Q: The target is a C2 domain-containing protein from Salvia, with this sequence: MESYNKPKYSSHAPATGFGDATGFDLTLVSVNNLQCQRRFSSNIKVYAKVQLDGGNVRETGRYLAVGLNSTLNSTVHYPITNDTRGNLLVRLYYERTLGHTSIGEVTIDVTKLFEGWRDSRQNTKTFPLPKGELNITYRFALAQAGN

The starting minibinder is: SQEIAYLQEDLALSRRYVQAAQRAASGPENAFRTALRSAEAQGQDLQENLQKYRQAGAGSEQDQAEYREIQRQSRELEQQNQQLRAEYERRYLQ

Predicted starting complex, target first:
């Protein structure tokens, strides 16, 4: 007794921890409530480096801090493939005259973002830094899904 | 000097990250992976700052001596990261 069912055309849609998602947009909105750890010159600028799964480092532009806050509004896009694990490292910096100073880092599990993601709303998250916080928004692109 | 003090802080931070990755190596895979990537990223930051200091060519003889010591210790930490990376790959990517 054998059951012959027509094969589904899903064999090329490999399962990941991301369902039907094919892409991920991360927007670094702002860093807030920064606590000065060192003697910085005036004109302090903030920027971020972003890395997914140990891949290429992406940098944002440089954004002047106003008081204890800096608005970045910087978006990076990542394709989601079978190899995507979703380990996202975001590192924040003050720019120095020579080099840069780390403000701190956030490790983001993108699969957890996907679990809570809803296409019908703005998806936001706040992450603690050692001396402040990082605010993000995020979106996922789905493979030609229906409704 | 102020620049050397910044580099010393960068080195101290790199050491803390390497130590955290060493501790995470006996824990779950995701904790080890995350800590190791953070240590590697901080190591790259230290190298960039060391390079910018070297290219500027400034500083007293004492500052240059301290720079070389920071550079030496940075190489030791990078070797430790490389050992941890090899261990991670041997354990999880066979």
């Amino acid at each position: 007794m054998e059951s012959y069912n027509k094969p589904k055309y899903s064999s090329h849609a490999p399962a990941t921890g991301f369902g039907d998602a094919t892409g991920f947009d991360l927007t670094l909105v702002s860093v807030n409530n920064l606590q000065c750890q060192r003697r910085f010159s005036s004109n302090i600028k903030v920027y971020a480096k972003v890395q997914l799964d140990g891949g290429n480092v992406r940098e944002t532009g440089r954004y002047l801090a106003v008081g204890l806050n800096s608005t970045l509004n910087s978006t990076v896009h990542y394709p989601i493939t079978n190899d995507t694990r979703g380990n996202l490292l975001v590192r924040l910096y003050y720019e120095r005259t020579l080099g840069h100073t780390s403000i701190g880092e956030v490790t983001i599990d993108v699969t957890k973002l996907f679990e809570g993601w809803r296409d019908s709303r703005q998806n936001t998250k706040t992450f603690p830094l050692p001396k402040g916080e990082l605010n993000i928004t995020y979106r996922f692109a789905l493979a030609q899904a229906g409704n | 000097s102020q620049e050397i003090a910044y580099l010393q802080e960068d080195l101290a931070l790199s050491r803390r990250y390497v130590q955290a990755a060493q501790r995470a190596a006996s824990g779950p895979e995701n904790a080890f992976r995350t800590a190791l990537r953070s240590a590697e990223a901080q190591g790259q930051d230290l190298q960039e700052n060391l390079q910018k200091y070297r290219q500027a060519g400034a500083g007293s003889e004492q500052d240059q001596a301290e720079y070389r010591e920071i550079q030496r210790q940075s190489r030791e930490l990078e070797q430790q990261n490389q050992q941890l990376r090899a261990e991670y790959e041997r354990r999880y990517l066979q």

A: Every structure and binding outcome discussed here is a computed prediction, not a measurement.

Q: The first step puts phenylalanine in place of the binder's Asp45. What does the aspartate touch, and what happens?

A: Asp45, on helix 2, forms salt bridges with target Lys49 and Arg91 and hydrogen bonds with target Tyr93 and His100. Predicted affinity falls sharply, and no reliable pose emerges. A neutral ring probably cannot replace a carboxylate between two positive side chains. The starting design remains the baseline, the design each step builds on.

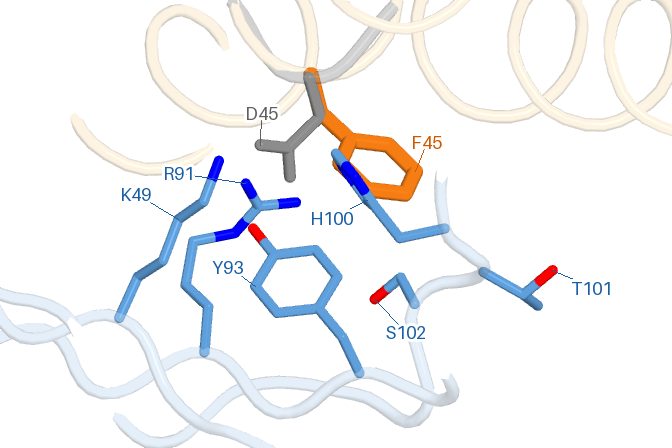
Phenylalanine (orange) in place of Asp45 (gray), laid onto the earlier pose, with target Lys49, Arg91, Tyr93 and His100 in blue. Dashes in these pictures mark polar contacts in a single prediction; the text follows the consensus of the predictions, so the two can differ.

Q: What about tryptophan in place of Glu9, on helix 1?

A: Glu9 has no lasting contact with the target. The variant scores below the baseline, and its placement becomes uncertain. The contacts do not explain why.

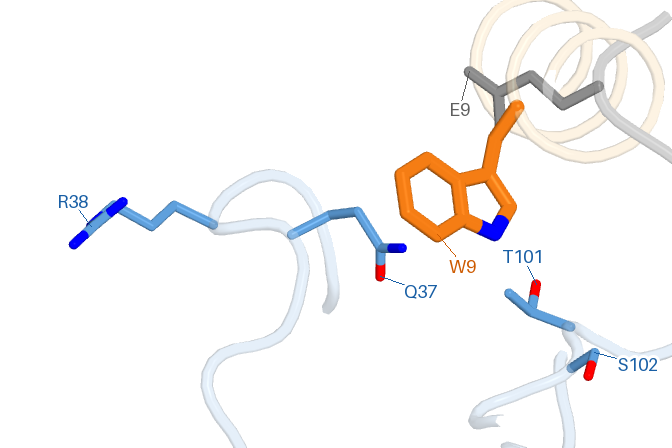
Tryptophan in place of Glu9, with target Gln37, Arg38, Thr101 and Ser102.

Q: And methionine in place of Ala41, on helix 2?

A: Ala41 rests against target Arg91. The replacement is computed to be favorable and joins the baseline. Methionine keeps that contact and also reaches target Lys49, Val57 and Leu89. Its long, flexible side chain likely covers nonpolar surface that alanine is too short to reach.

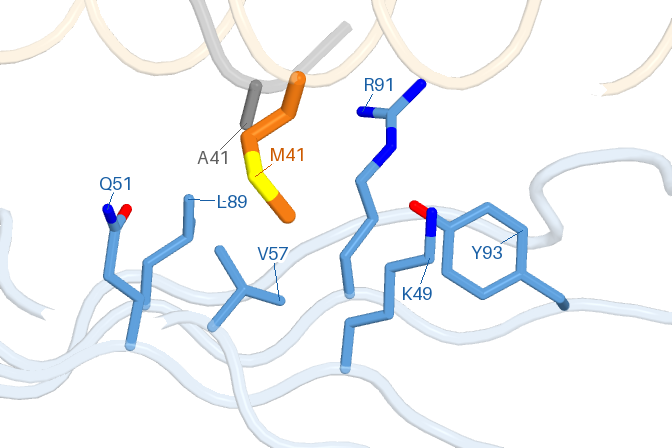
Methionine in place of Ala41, with target Lys49, Val57, Leu89 and Arg91.

Q: How does glutamate fare in place of Gln42?

A: This helix 2 glutamine hydrogen-bonds to target Arg91. The replacement is predicted to weaken binding greatly, leaving no dependable pose. An acid beside arginine looks attractive, but Arg91 already pairs with the binder's Asp45, and another negative charge may crowd that arrangement.

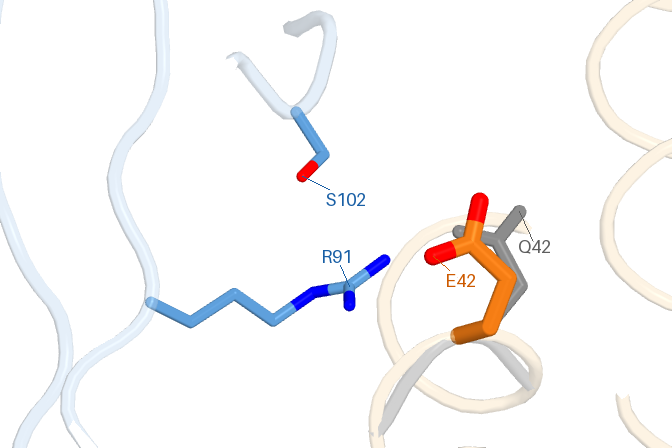
Glutamate in place of Gln42, laid onto the earlier pose, with target Arg91 and Ser102.

Q: What happens with glycine in place of Met41?

A: Met41 lies against target Lys49, Val57, Leu89 and Arg91. Predicted affinity falls, so methionine stays. Glycine makes no steady contact, and the binder shifts: its Gln42 loses the hydrogen bond to target Arg91 and its Asp45 loses its salt bridges, though its Tyr6 gains a hydrogen bond to the backbone of target Arg39. Methionine's packing may help hold the neighboring polar contacts in register.

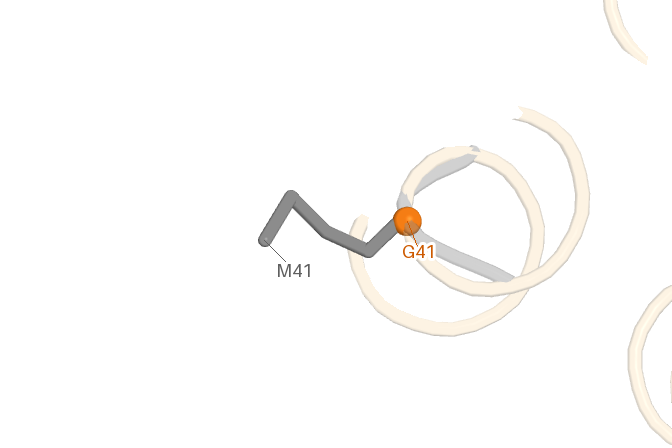
Glycine in place of Met41, with the old binder laid onto the new pose.

Q: And histidine in place of Ser38?

A: Ser38, on helix 2, hydrogen-bonds to target Glu105. This step is computed to be unfavorable. Histidine still bonds to Glu105, but the pose moves. Binder Glu9 gains a salt bridge with target Arg39, while binder Met41 and Asp45 lose their packing and pairing with target Lys49, and binder Gln42 loses its bond to target Arg91. The ring probably needs more room than the earlier pose allows.

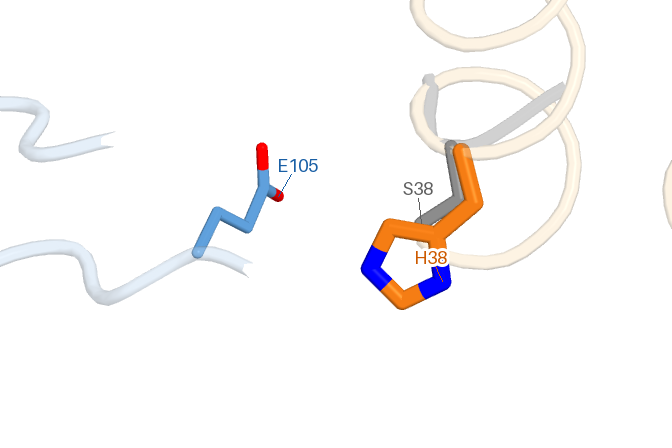
Histidine in place of Ser38, with target Glu105 and the old binder laid onto the new pose.

Q: What does methionine do in place of Asp45?

A: The aspartate pairs with target Lys49 and Arg91, bonds to Tyr93 and leans on His100. The variant scores far below the baseline and has no well-defined pose. Methionine is more flexible than phenylalanine, so the shared problem is likely the missing charge and hydrogen bonding.

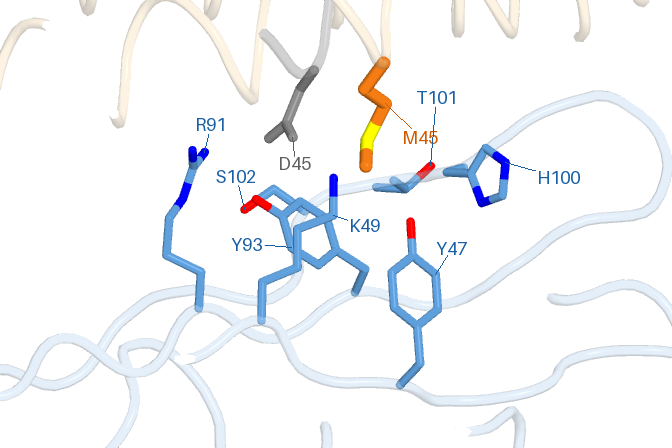
Methionine in place of Asp45, with target Lys49, Arg91, Tyr93 and His100.

Q: And methionine in place of Asn49, a turn further along helix 2?

A: The binder's Asn49 touches target Gly99 and hydrogen-bonds to the backbone of target His100. Predicted affinity falls steeply, and the binder cannot be placed with confidence. The amide probably fastens this target loop through a bond that methionine cannot supply.

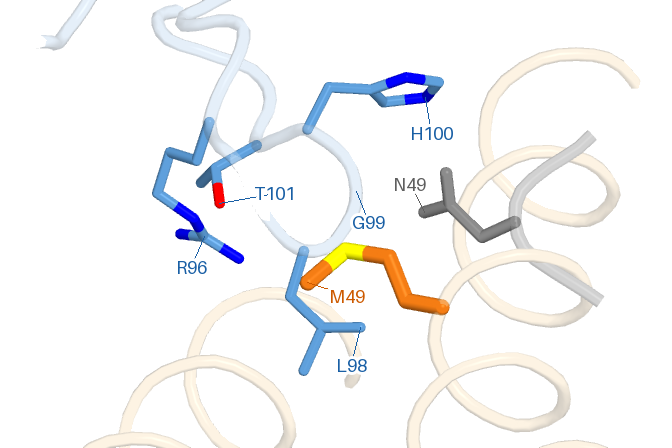
Methionine in place of Asn49, with target Leu98, Gly99 and His100.

Q: What about phenylalanine in place of Asp45, now that the binder carries Met41?

A: Asp45 still sits among target Lys49, Arg91, Tyr93 and His100. The replacement is again computed to be strongly unfavorable, with no trustworthy pose. Extra packing nearby apparently cannot make up for the lost salt bridges.

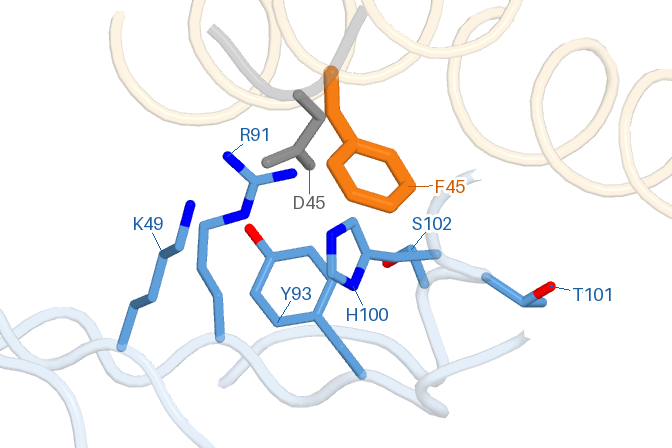
Phenylalanine in place of Asp45, with target Lys49, Arg91, Tyr93 and His100.

Q: How about glutamate in place of Tyr6, on helix 1?

A: Tyr6 lies against target Arg96. Glutamate is predicted to weaken binding severely, and the pose becomes unreliable. The ring may give arginine a broad surface to rest on, which an opposite charge alone does not provide.

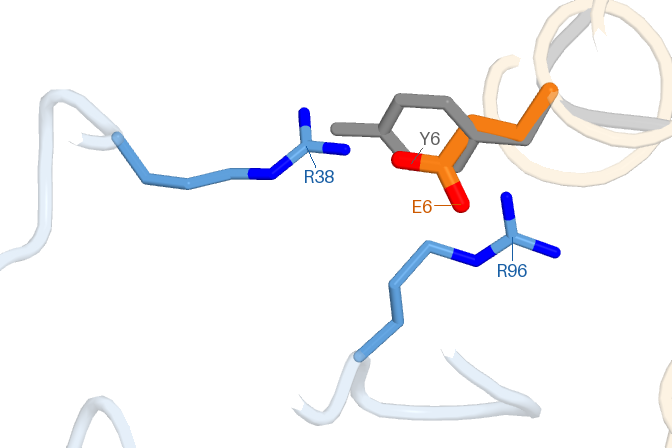
Glutamate in place of Tyr6, laid onto the earlier pose, with target Arg38 and Arg96.

Q: And arginine in place of Gln44?

A: Gln44, on helix 2, only grazes target Val57. The variant scores below the baseline. Arginine finds no stable partner, and binder Met41 loses contact with target Lys49. Added positive charge near that lysine may be the cause.

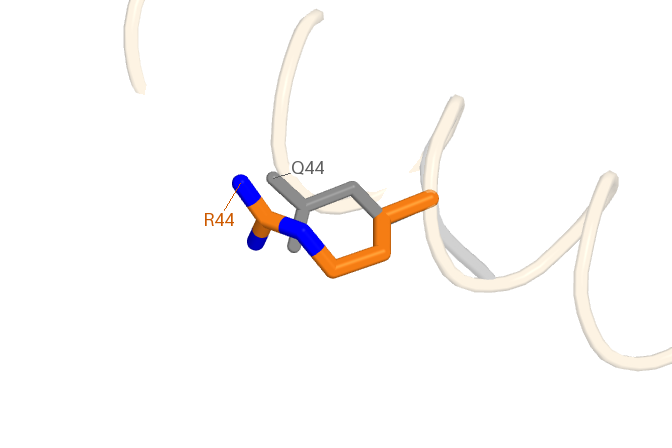
Arginine in place of Gln44, with the old binder laid onto the new pose.

Q: What comes of glycine in place of Ala56?

A: Ala56, on helix 2, sits against target Leu98. Predicted affinity is about unchanged, and the baseline keeps alanine. Glycine only brushes Leu98, which suggests this contact contributes little.

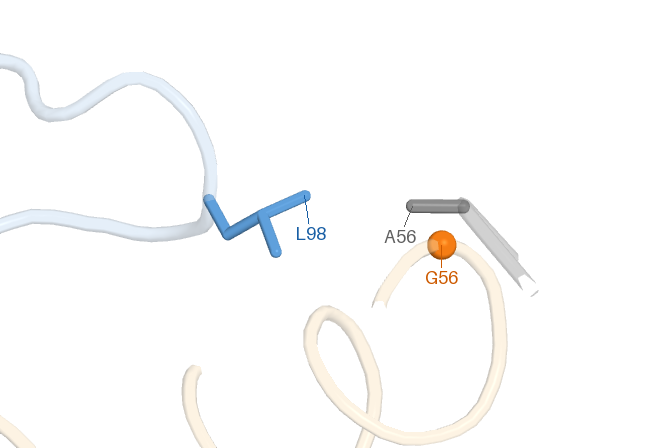
Glycine in place of Ala56, with target Leu98.

Q: And glutamine in place of Ala58?

A: Ala58 lies in a binder loop, with no persistent target contact. The variant scores above the baseline and takes its place. Glutamine makes no steady contact either, although binder Glu9 gains a salt bridge with target Arg38. The effect may be indirect, and the contacts do not show how it arises.

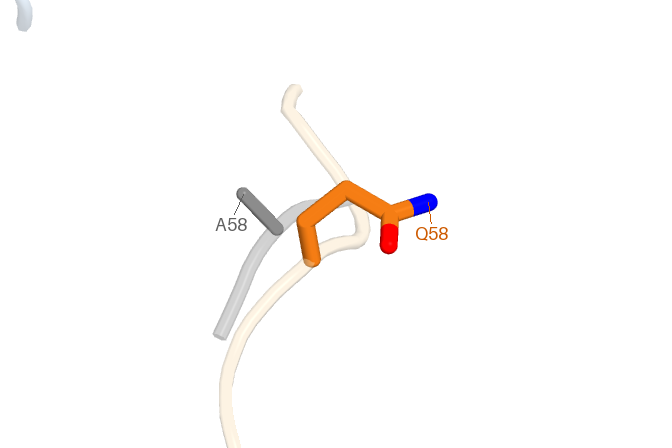
Glutamine in place of the binder's Ala58.

Q: On this baseline, what does glutamate do in place of Gln42?

A: Gln42 still hydrogen-bonds to target Arg91. Predicted affinity again falls a long way, and no convincing pose appears. The same result on two baselines suggests that a neutral amide suits this position better than an acid.

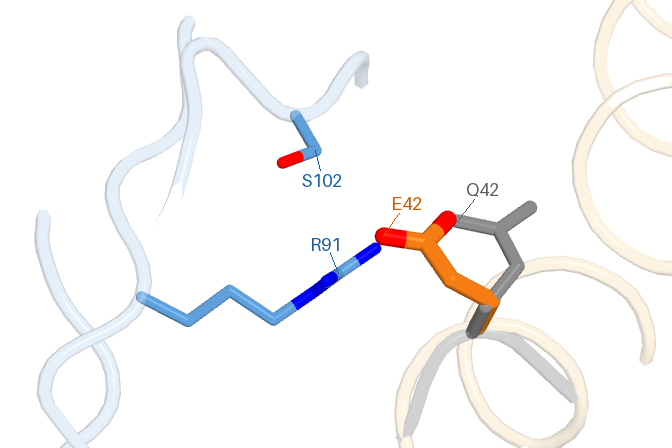
Glutamate in place of Gln42, laid onto the earlier pose, with target Arg91 and Ser102.

Q: What about methionine in place of Arg37, on helix 2?

A: Arg37 rests on target Leu89. Predicted affinity rises greatly, and this variant becomes the baseline. Methionine fits against target Gln51, Asp53, Asn87 and Leu89. Binder Glu3 and Glu29 gain salt bridges with target Arg96 and Arg85 respectively, and binder Arg33 settles against Arg85. Meanwhile, binder Asp10 loses its bridge to target Arg96, and binder Asn49 its contact with target Gly99. A nonpolar chain likely suits the leucine better, and removing a positive charge may ease the approach to an arginine-rich surface.

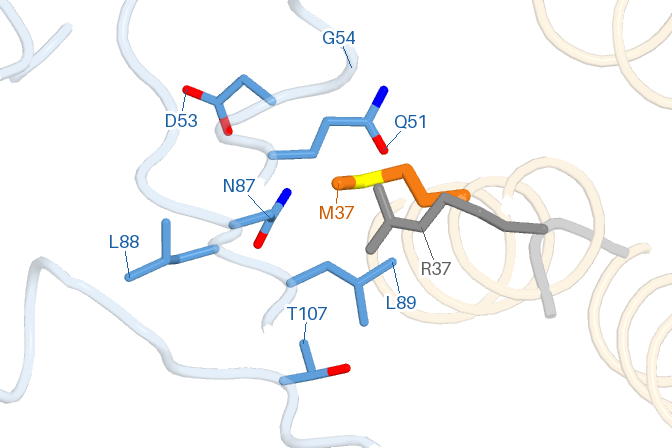
Methionine in place of Arg37, with target Gln51, Asp53, Asn87 and Leu89.

Q: And histidine in place of Thr34?

A: Thr34, on helix 2, touches target Asn87 and Thr107. The replacement is computed to be unfavorable. Histidine keeps those contacts and adds a hydrogen bond to Asn87, but binder Met37 parts from target Asp53, and binder Lys52 from target Gly99. The larger ring may cost more in packing than its bond returns.

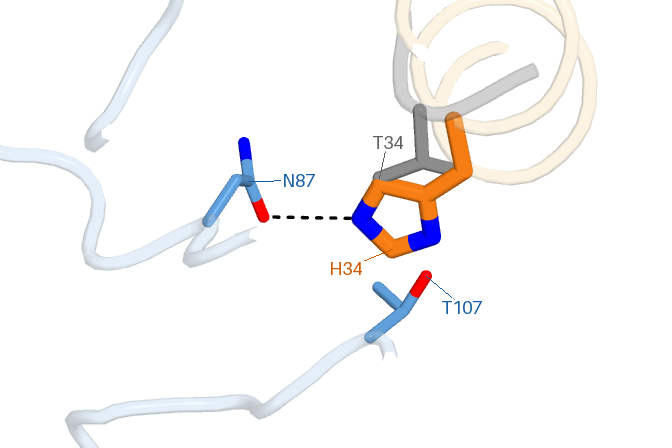
Histidine in place of Thr34, with target Asn87 and Thr107.

Q: How does proline fare in place of Asp10?

A: Asp10, on helix 1, now only skims target Arg96 and His100. The variant scores far below the baseline. Proline holds no target contact, and binder Glu3 and Tyr6 lose their hold on target Arg96, with Tyr6 meeting target Leu98 instead. Binder Lys52 also leaves target Gly99. Proline lacks the backbone hydrogen that a helix needs, so it probably distorts helix 1.

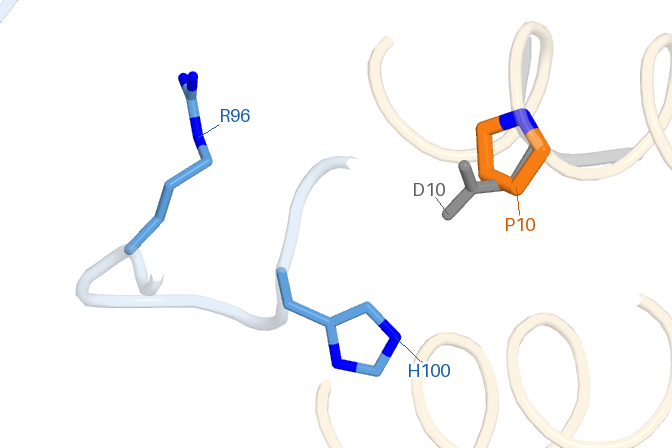
Proline in place of Asp10, with target Arg96 and His100.

Q: And aspartate in place of Lys52?

A: Lys52, on helix 2, lies along target Leu98 and Gly99. Predicted binding stays about level, so lysine remains. Aspartate touches the same residues, while binder Asn49 gains a hydrogen bond to target His100 and binder Asp45 stops leaning on that histidine. Charge seems to matter little here.

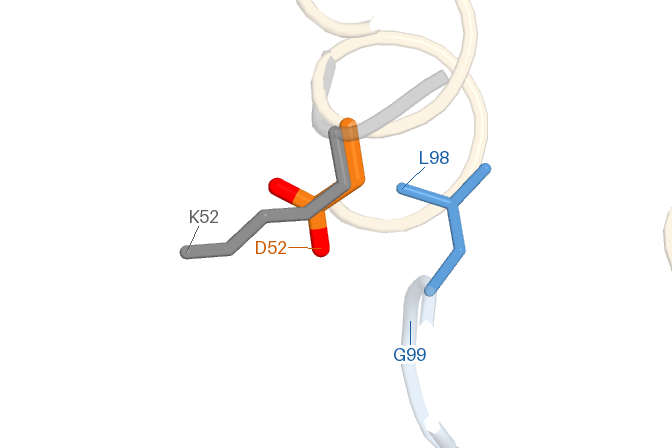
Aspartate in place of Lys52, with target Leu98 and Gly99.

Q: Which design comes out best overall?

A: The one with methionine in place of both Arg37 and Ala41, and glutamine in place of Ala58. It scores far above the start, and its interface is predicted with confidence. Its sequence is: SQEIAYLQEDLALSRRYVQAAQRAASGPENAFRTALMSAEMQGQDLQENLQKYRQAGQGSEQDQAEYREIQRQSRELEQQNQQLRAEYERRYLQ

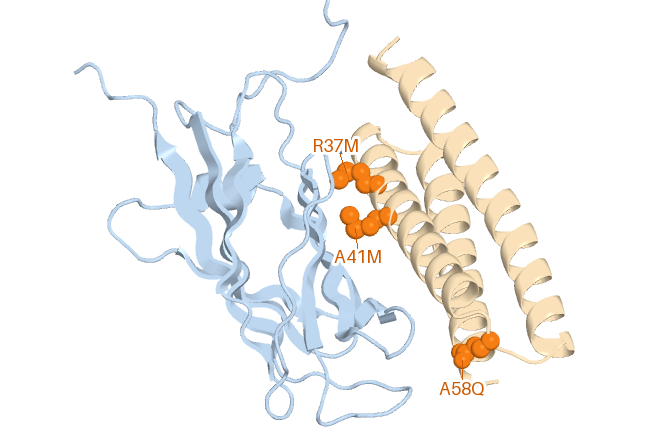
The final complex, with the target pale blue, the binder pale orange and the side chains that differ from the start as orange spheres.

Q: What does this target want from a binder?

A: The predictions favor a helix 2 that combines nonpolar packing with a precise polar network. Methionines at binder positions 37 and 41 cover the surface around target Leu89. Beside them, aspartate at 45 pairs with target Lys49 and Arg91, while neutral amides at 42 and 49 bond to target Arg91 and the His100 backbone. Small hydroxyl side chains suit binder positions 34 and 38, and an unbroken helix 1 presents Glu3 and Tyr6 to target Arg96.

The computed results argue against nonpolar residues at binder positions 45 and 49, glutamate at 6 or 42, histidine at 34 or 38, glycine at 41, arginine at 44, tryptophan at 9 and proline at 10. They favor extending nonpolar contact next to the polar network while leaving that network intact.